The target was a bacterial type II toxin-antitoxin system RelE/ParE family toxin, with this sequence: MHKYTVRIADSVVKKLSKLPTDVENKIVISIESLIHNPRPHGCKKLKARDGYRVRVGDYRIIYQIIDNILTVLVLDIGHRKDIYQ

The starting antibody Fv, its heavy chain (HC) and light chain (LC) each numbered sequentially, was: VH: EVQLQESGPSLVKPSQTLSLTCSVTGDSISSYAWSWIRKFPGNKLEYMGYIDYDGDTDYHPSLKSRISITRDTSKNQYYLQLNSVTTEDTATYYCASLNRGVWGAGTTVTVSS VL: DIVLTQSPATLSVTPGDSVSLSCRASQSVSKYLHWYQQKSHESPRLLIKYASERASGIPSRFSGSGSGTDFTLSINSVETEDFGMYFCQQADLDDVTFGGGTKLEIK

Every structure and outcome here was computed rather than measured.

We began with HC Y50A and LC A91S/D95I. HC Y50 lay against the target's K47, LC A91 against its A48 and R49, and LC D95 had no lasting contact. With these changes in place, the binder was predicted to badly underperform the running best, our starting design. No reliable pose emerged. Removing the ring beside K47 may have hurt, but we could not separate the changes.

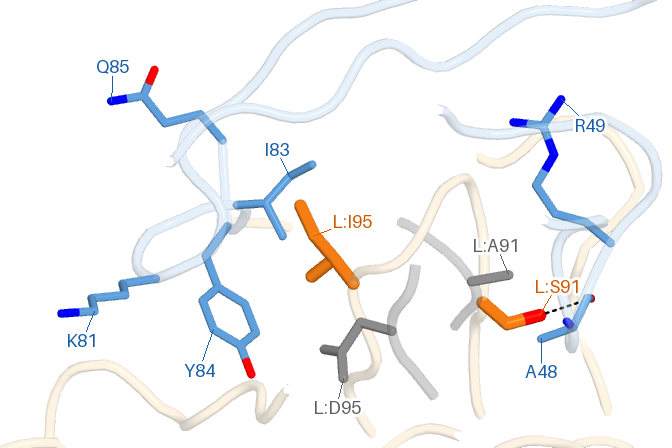
LC A91S/D95I near target A48 and R49, with old side chains gray, new ones orange and target residues blue. The close-ups each come from a single predicted structure, whose polar contacts are dashed; some don't hold up in repeat predictions, and the text doesn't count them.

Trial 2 combined HC Y53N with LC D92S/L93F. HC Y53 rested on target K45, LC D92 sat near the like-charged target D76, and LC L93 touched target I62 and D76. What this variant did to predicted binding was improve it, and it became the running best. HC N53 only grazed K45 and LC S92 made no consistent contact, while LC F93 extended its reach to target I77 and G78. Broader packing and relief of charge repulsion were both plausible reasons.

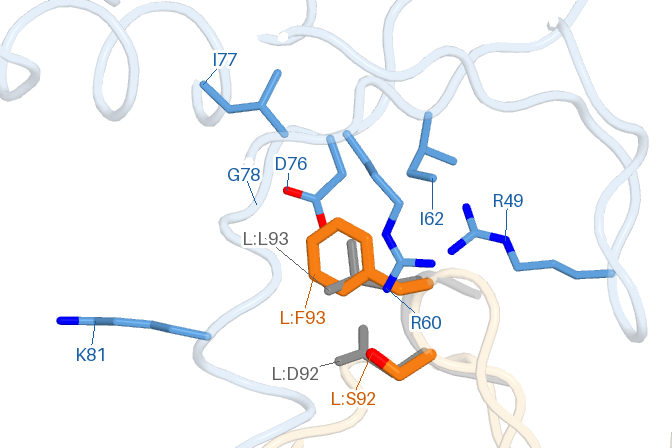
LC D92S/L93F with target I62, D76, I77 and G78.

Next came HC N99V with LC Y32E/D94W. HC N99 paired backbones with target K47 and touched A48, while LC Y32 packed and hydrogen-bonded with target R49. LC D94 nestled against target L46, K47 and R53, hydrogen-bonding to K47 and forming salt bridges with R53 and R60. The binder's predicted affinity fell steeply, and the model could not place it with confidence. Trading a well-paired carboxylate for a bulky indole was one likely cause among three.

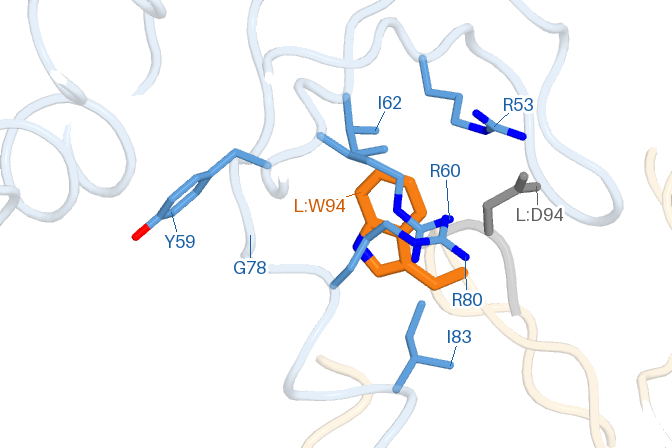
LC D94W near target R53 and R60, with the variant laid onto the earlier design's pose.

Trial 4 paired HC Y32W with LC Q89F. The old residues only brushed the target, at K45 and A48 respectively. When introduced into this binder, the pair was predicted to impair binding severely, leaving no dependable pose. Such faint contacts did not explain the result, though the larger rings may have crowded neighbouring loops.

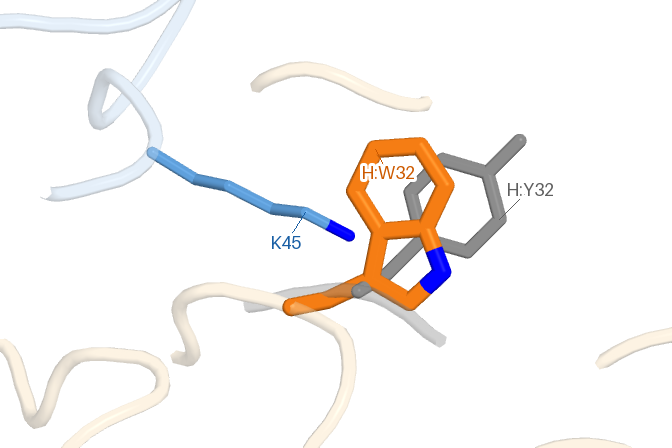
HC Y32W beside target K45.

In trial 5 we had HC D58N and LC A91Y/F93L. HC D58 formed a salt bridge with target K47, LC A91 sat against target A48 and R49, and LC F93 covered target I62 and D76 through G78. With these changes, the complex was expected to be much less stable. Its pose was uncertain. A tyrosine may not have fitted where alanine did, and leucine probably offered less packing than phenylalanine.

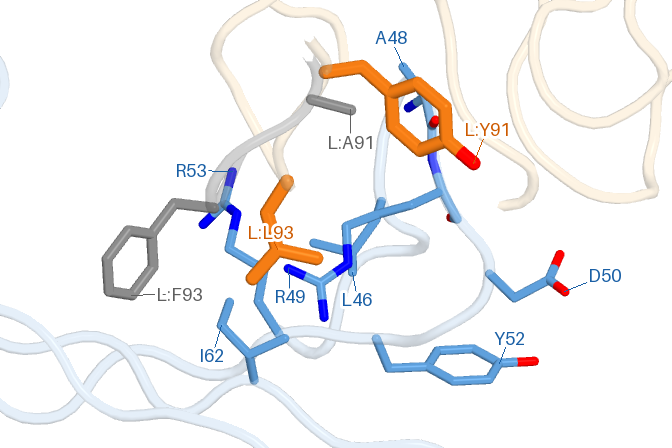
LC A91Y/F93L near target A48, R49 and I62, with the variant laid onto the earlier design's pose.

Then came HC S31I with LC Y32F. The backbone of HC S31 hydrogen-bonded to target K45, and LC Y32 both packed and hydrogen-bonded with target R49. This pair was a predicted loss for binding. HC I31 scarcely reached K45, and LC F32 kept the packing on R49 but had no hydroxyl to bond with it. Either missing hydrogen bond could have been responsible.

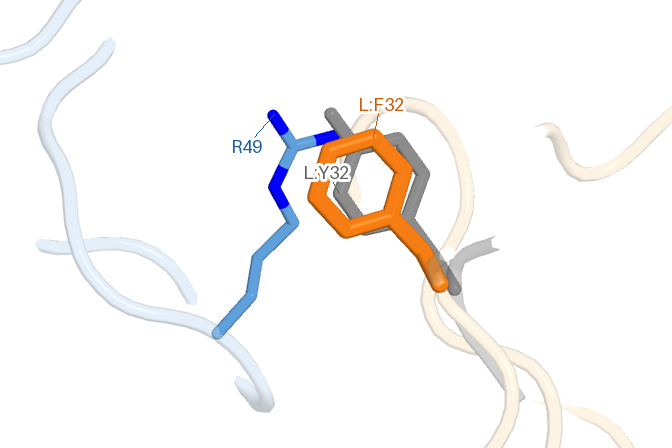
LC Y32F beside target R49.

Trial 7 brought together HC D58G and LC A91P/D94N. These replaced the salt bridge to target K47, the small side chain against target A48 and R49, and the acid facing target R53 and R60. With them in place, the binder was predicted to fall far short of the running best. No trustworthy pose was found. Asparagine kept aspartate's size without its charge, which probably mattered beside two arginines, though proline could also have distorted the loop.

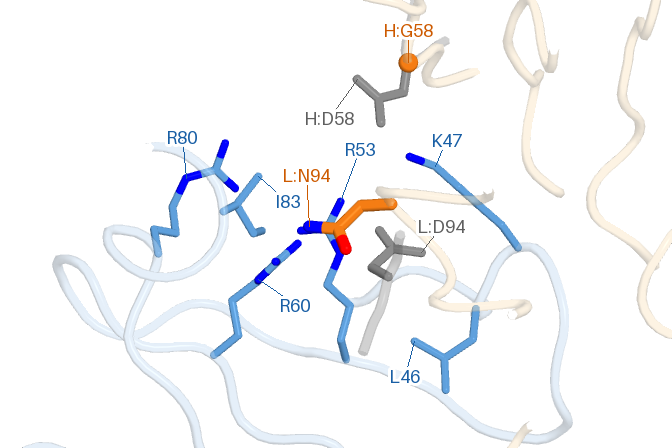
HC D58G and LC D94N near target K47, R53 and R60, with the variant laid onto the earlier design's pose.

Trial 8 was HC D58S with LC S30Q. HC D58 packed against target K47 and paired with its charge, while LC S30 had no regular partner on the target. The effect on modelled binding was to improve it, so both changes joined the running best. Neither new residue held a steady contact, leaving the gain unexplained. We could infer that this salt bridge was dispensable, and so an unlikely main cause of the losses in trials 5 and 7.

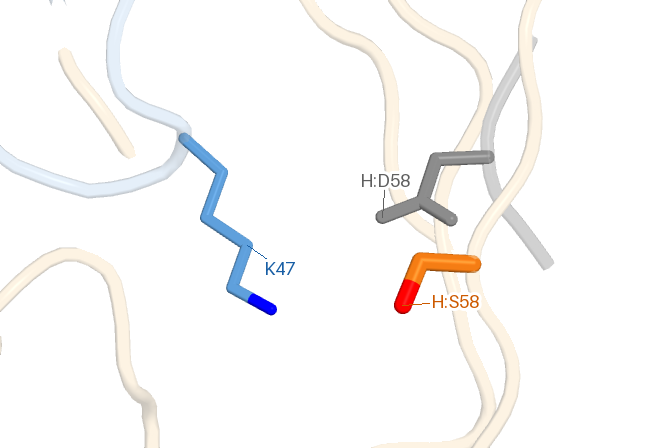
HC D58S near target K47.

Trial 9 made a single change, HC N99M. The asparagine paired backbones with target K47 and lay against A48 and R49. With this modification, predicted affinity dropped sharply. Methionine kept the backbone bond and the R49 contact but lost A48. LC A91 also came away from target R49, and LC D94 stopped packing on target R53, although it gained a salt bridge with R60. The longer, nonpolar side chain seemed to disturb how both chains sat on this target loop.

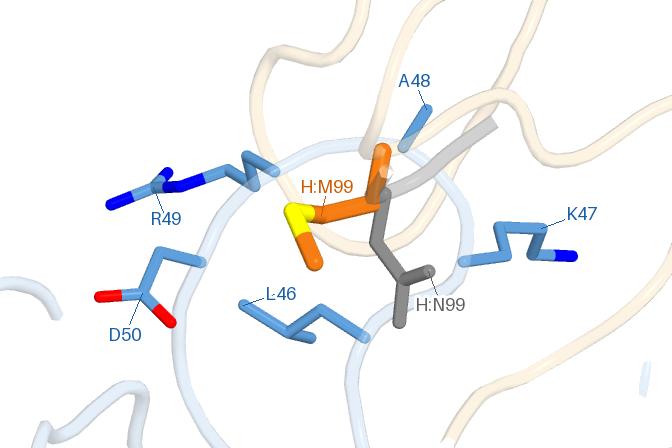
HC N99M with target L46, K47, A48 and R49.

Trial 10 was LC F93L alone. At this point the ring spanned target R60, I62, D76, I77 and G78. Introducing leucine was predicted to impair binding. It kept D76 and G78 and made a backbone hydrogen bond to R60, but lost the packing on R60, I62 and I77. The broad aromatic face apparently suited this patch of strands better, which suggested that it had contributed in trial 2.

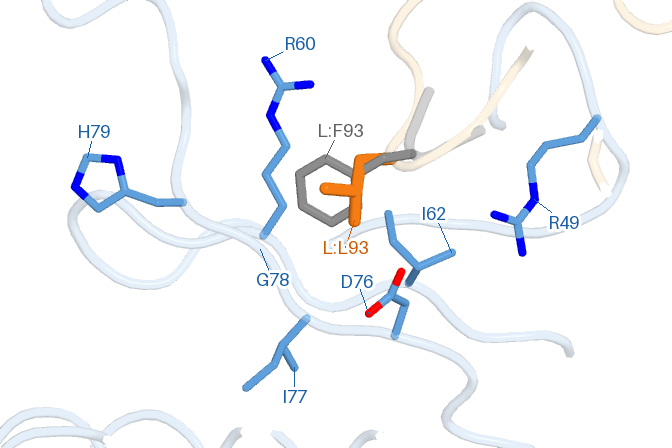
LC F93L with target R60, I62, D76, I77 and G78.

Next were HC N99F and LC Y50D. HC N99 lay along target K47 through R49, while LC Y50 rested on target R49 and hydrogen-bonded to the backbone of target D50. Once the binder acquired this pair, the computed complex was far less stable, with no convincing pose. Like valine and methionine, phenylalanine may have suited a small polar site poorly. The new aspartate also removed a ring and may have repelled target D50.

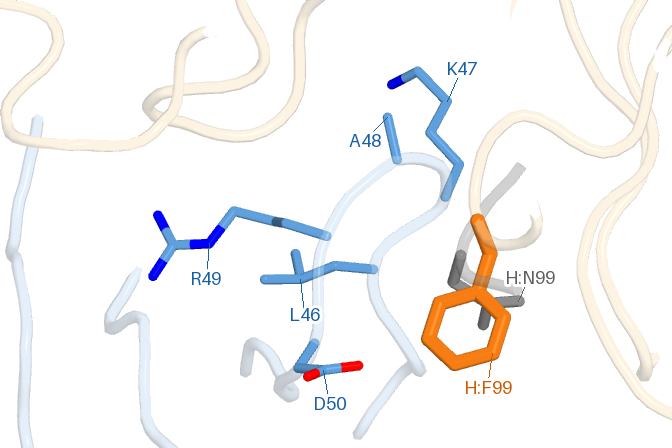
HC N99F near target K47, A48, R49 and D50.

Trial 12 was HC Y32N, at a tyrosine that only skimmed target K45. This change was a large predicted gain for binding, and we carried it forward. The asparagine touched K45 just as lightly, but the backbone of LC F93 gained a hydrogen bond to target R49. The effect was therefore probably indirect. Perhaps a smaller residue let the Fv settle more closely, which would also fit the loss when tryptophan was included in trial 4.

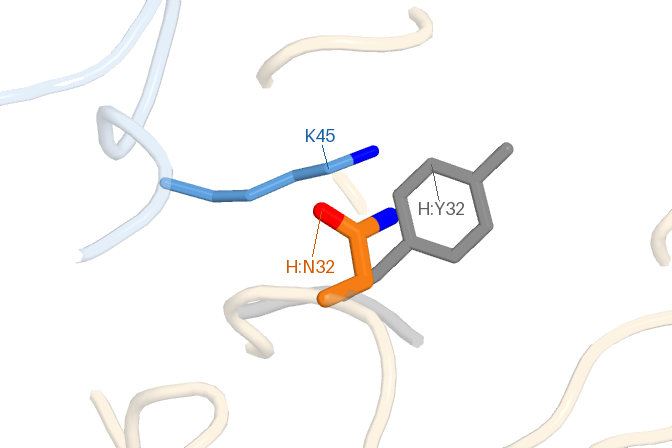
HC Y32N beside target K45.

Trial 13 combined HC S58D with LC Y32F/F93G. HC S58 hardly touched target K47, LC Y32 and LC F93 both hydrogen-bonded to target R49, and the F93 ring covered the target's strands. With these changes, the binder was predicted to trail the running best by a wide margin, and its placement was unresolved. Each change had featured in a weaker design or, for glycine, removed a useful ring, so the costs may have accumulated.

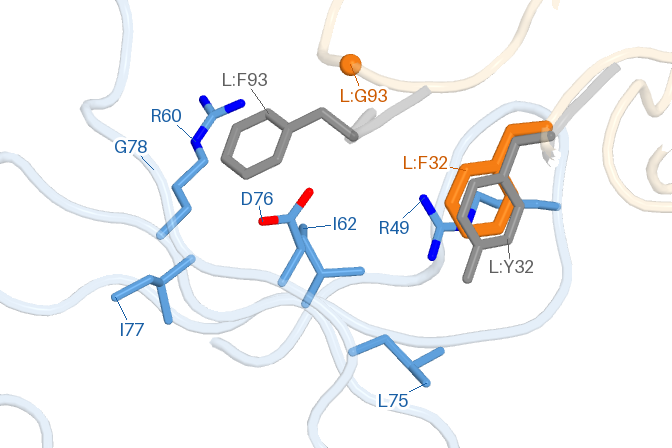
LC Y32F/F93G near target R49, I62 and D76, with the variant laid onto the earlier design's pose.

In trial 14 the changes were HC N53W and LC D94W. HC N53 by now hydrogen-bonded to the backbone of target C43 and K45, while LC D94 held target K47 and formed a salt bridge with R53. What this variant did to predicted binding was greatly reduce it. The model offered no credible pose. Both sites had used short polar side chains, whose bonds a tryptophan was unlikely to reproduce.

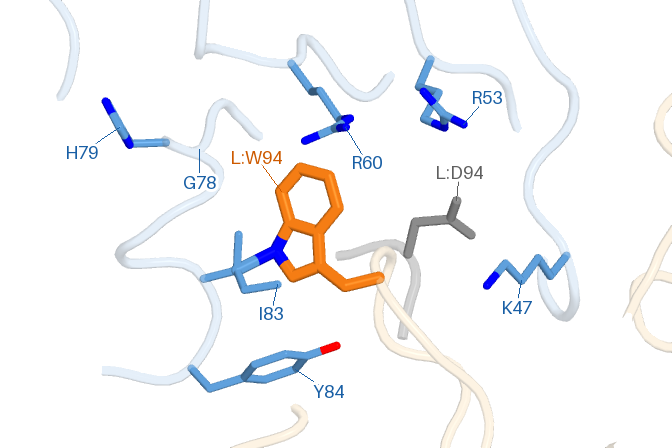
LC D94W near target K47, R53 and R60.

Trial 15 was LC F93S/D94E. F93 covered the target's strands and bonded to its R49, while D94 packed against target L46, K47 and R53, with a salt bridge to R53. Through these changes, expected affinity fell a long way. LC S93 had no stable contact. LC E94 kept a backbone bond to K47 but lost its packing and paired with R60 instead of R53. HC Y50 lost a hydrogen bond to target R53, and other contacts shifted in both chains. Keeping the charge was not enough here, though the missing ring could have explained much of the loss.

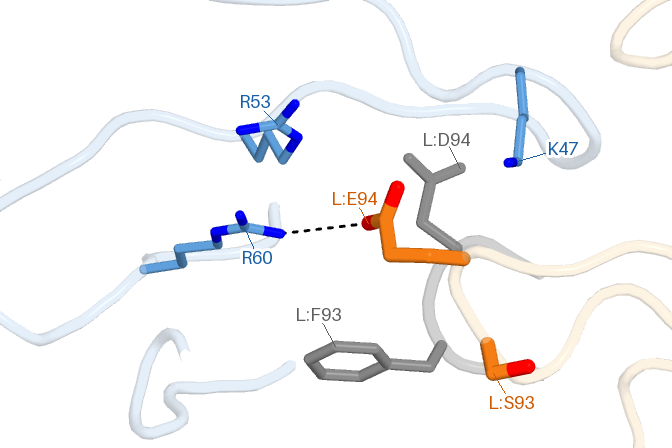
LC F93S/D94E with target K47, R53 and R60, the old binder laid onto the new pose.

The best design overall came from trial 12 and was predicted to bind far better than the start. It carried HC Y32N/Y53N/D58S and LC S30Q/D92S/L93F: VH: EVQLQESGPSLVKPSQTLSLTCSVTGDSISSNAWSWIRKFPGNKLEYMGYIDNDGDTSYHPSLKSRISITRDTSKNQYYLQLNSVTTEDTATYYCASLNRGVWGAGTTVTVSS VL: DIVLTQSPATLSVTPGDSVSLSCRASQSVQKYLHWYQQKSHESPRLLIKYASERASGIPSRFSGSGSGTDFTLSINSVETEDFGMYFCQQASFDDVTFGGGTKLEIK

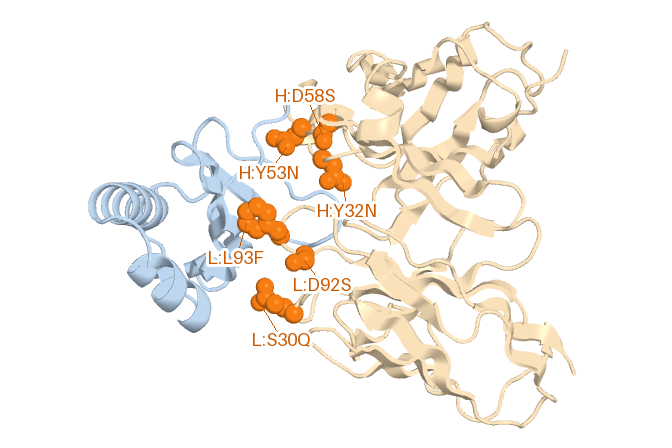
The final complex, with the target pale blue, the binder pale orange and side chains that differ from the start as orange spheres.

So what did this target want? The predictions favored a close fit around its basic loop, K44 through R49. Acidic HC D52, D54 and D56 met target K44. HC Y47, HC Y50 and LC V96 packed on K47, HC L98 and little LC A91 on A48, and LC Y32 and Y50 on R49. Asparagines at HC 53 and 99, with LC H34, hydrogen-bonded to the loop's backbone, and a short acid at LC 94 linked K47 to R53. The neighbouring strands were best covered by an aromatic ring at LC 93.

The clearest single changes argued for asparagine at HC 32 and 99 and phenylalanine at LC 93. Combined changes argued more tentatively for keeping LC A91, LC D94 and the hydroxyl of LC Y32, and against an acid at LC 92 beside target D76. Even against so basic a surface, the predictions did not require every salt bridge, as HC S58 showed, and they disfavored bulky hydrophobic residues in place of compact polar ones.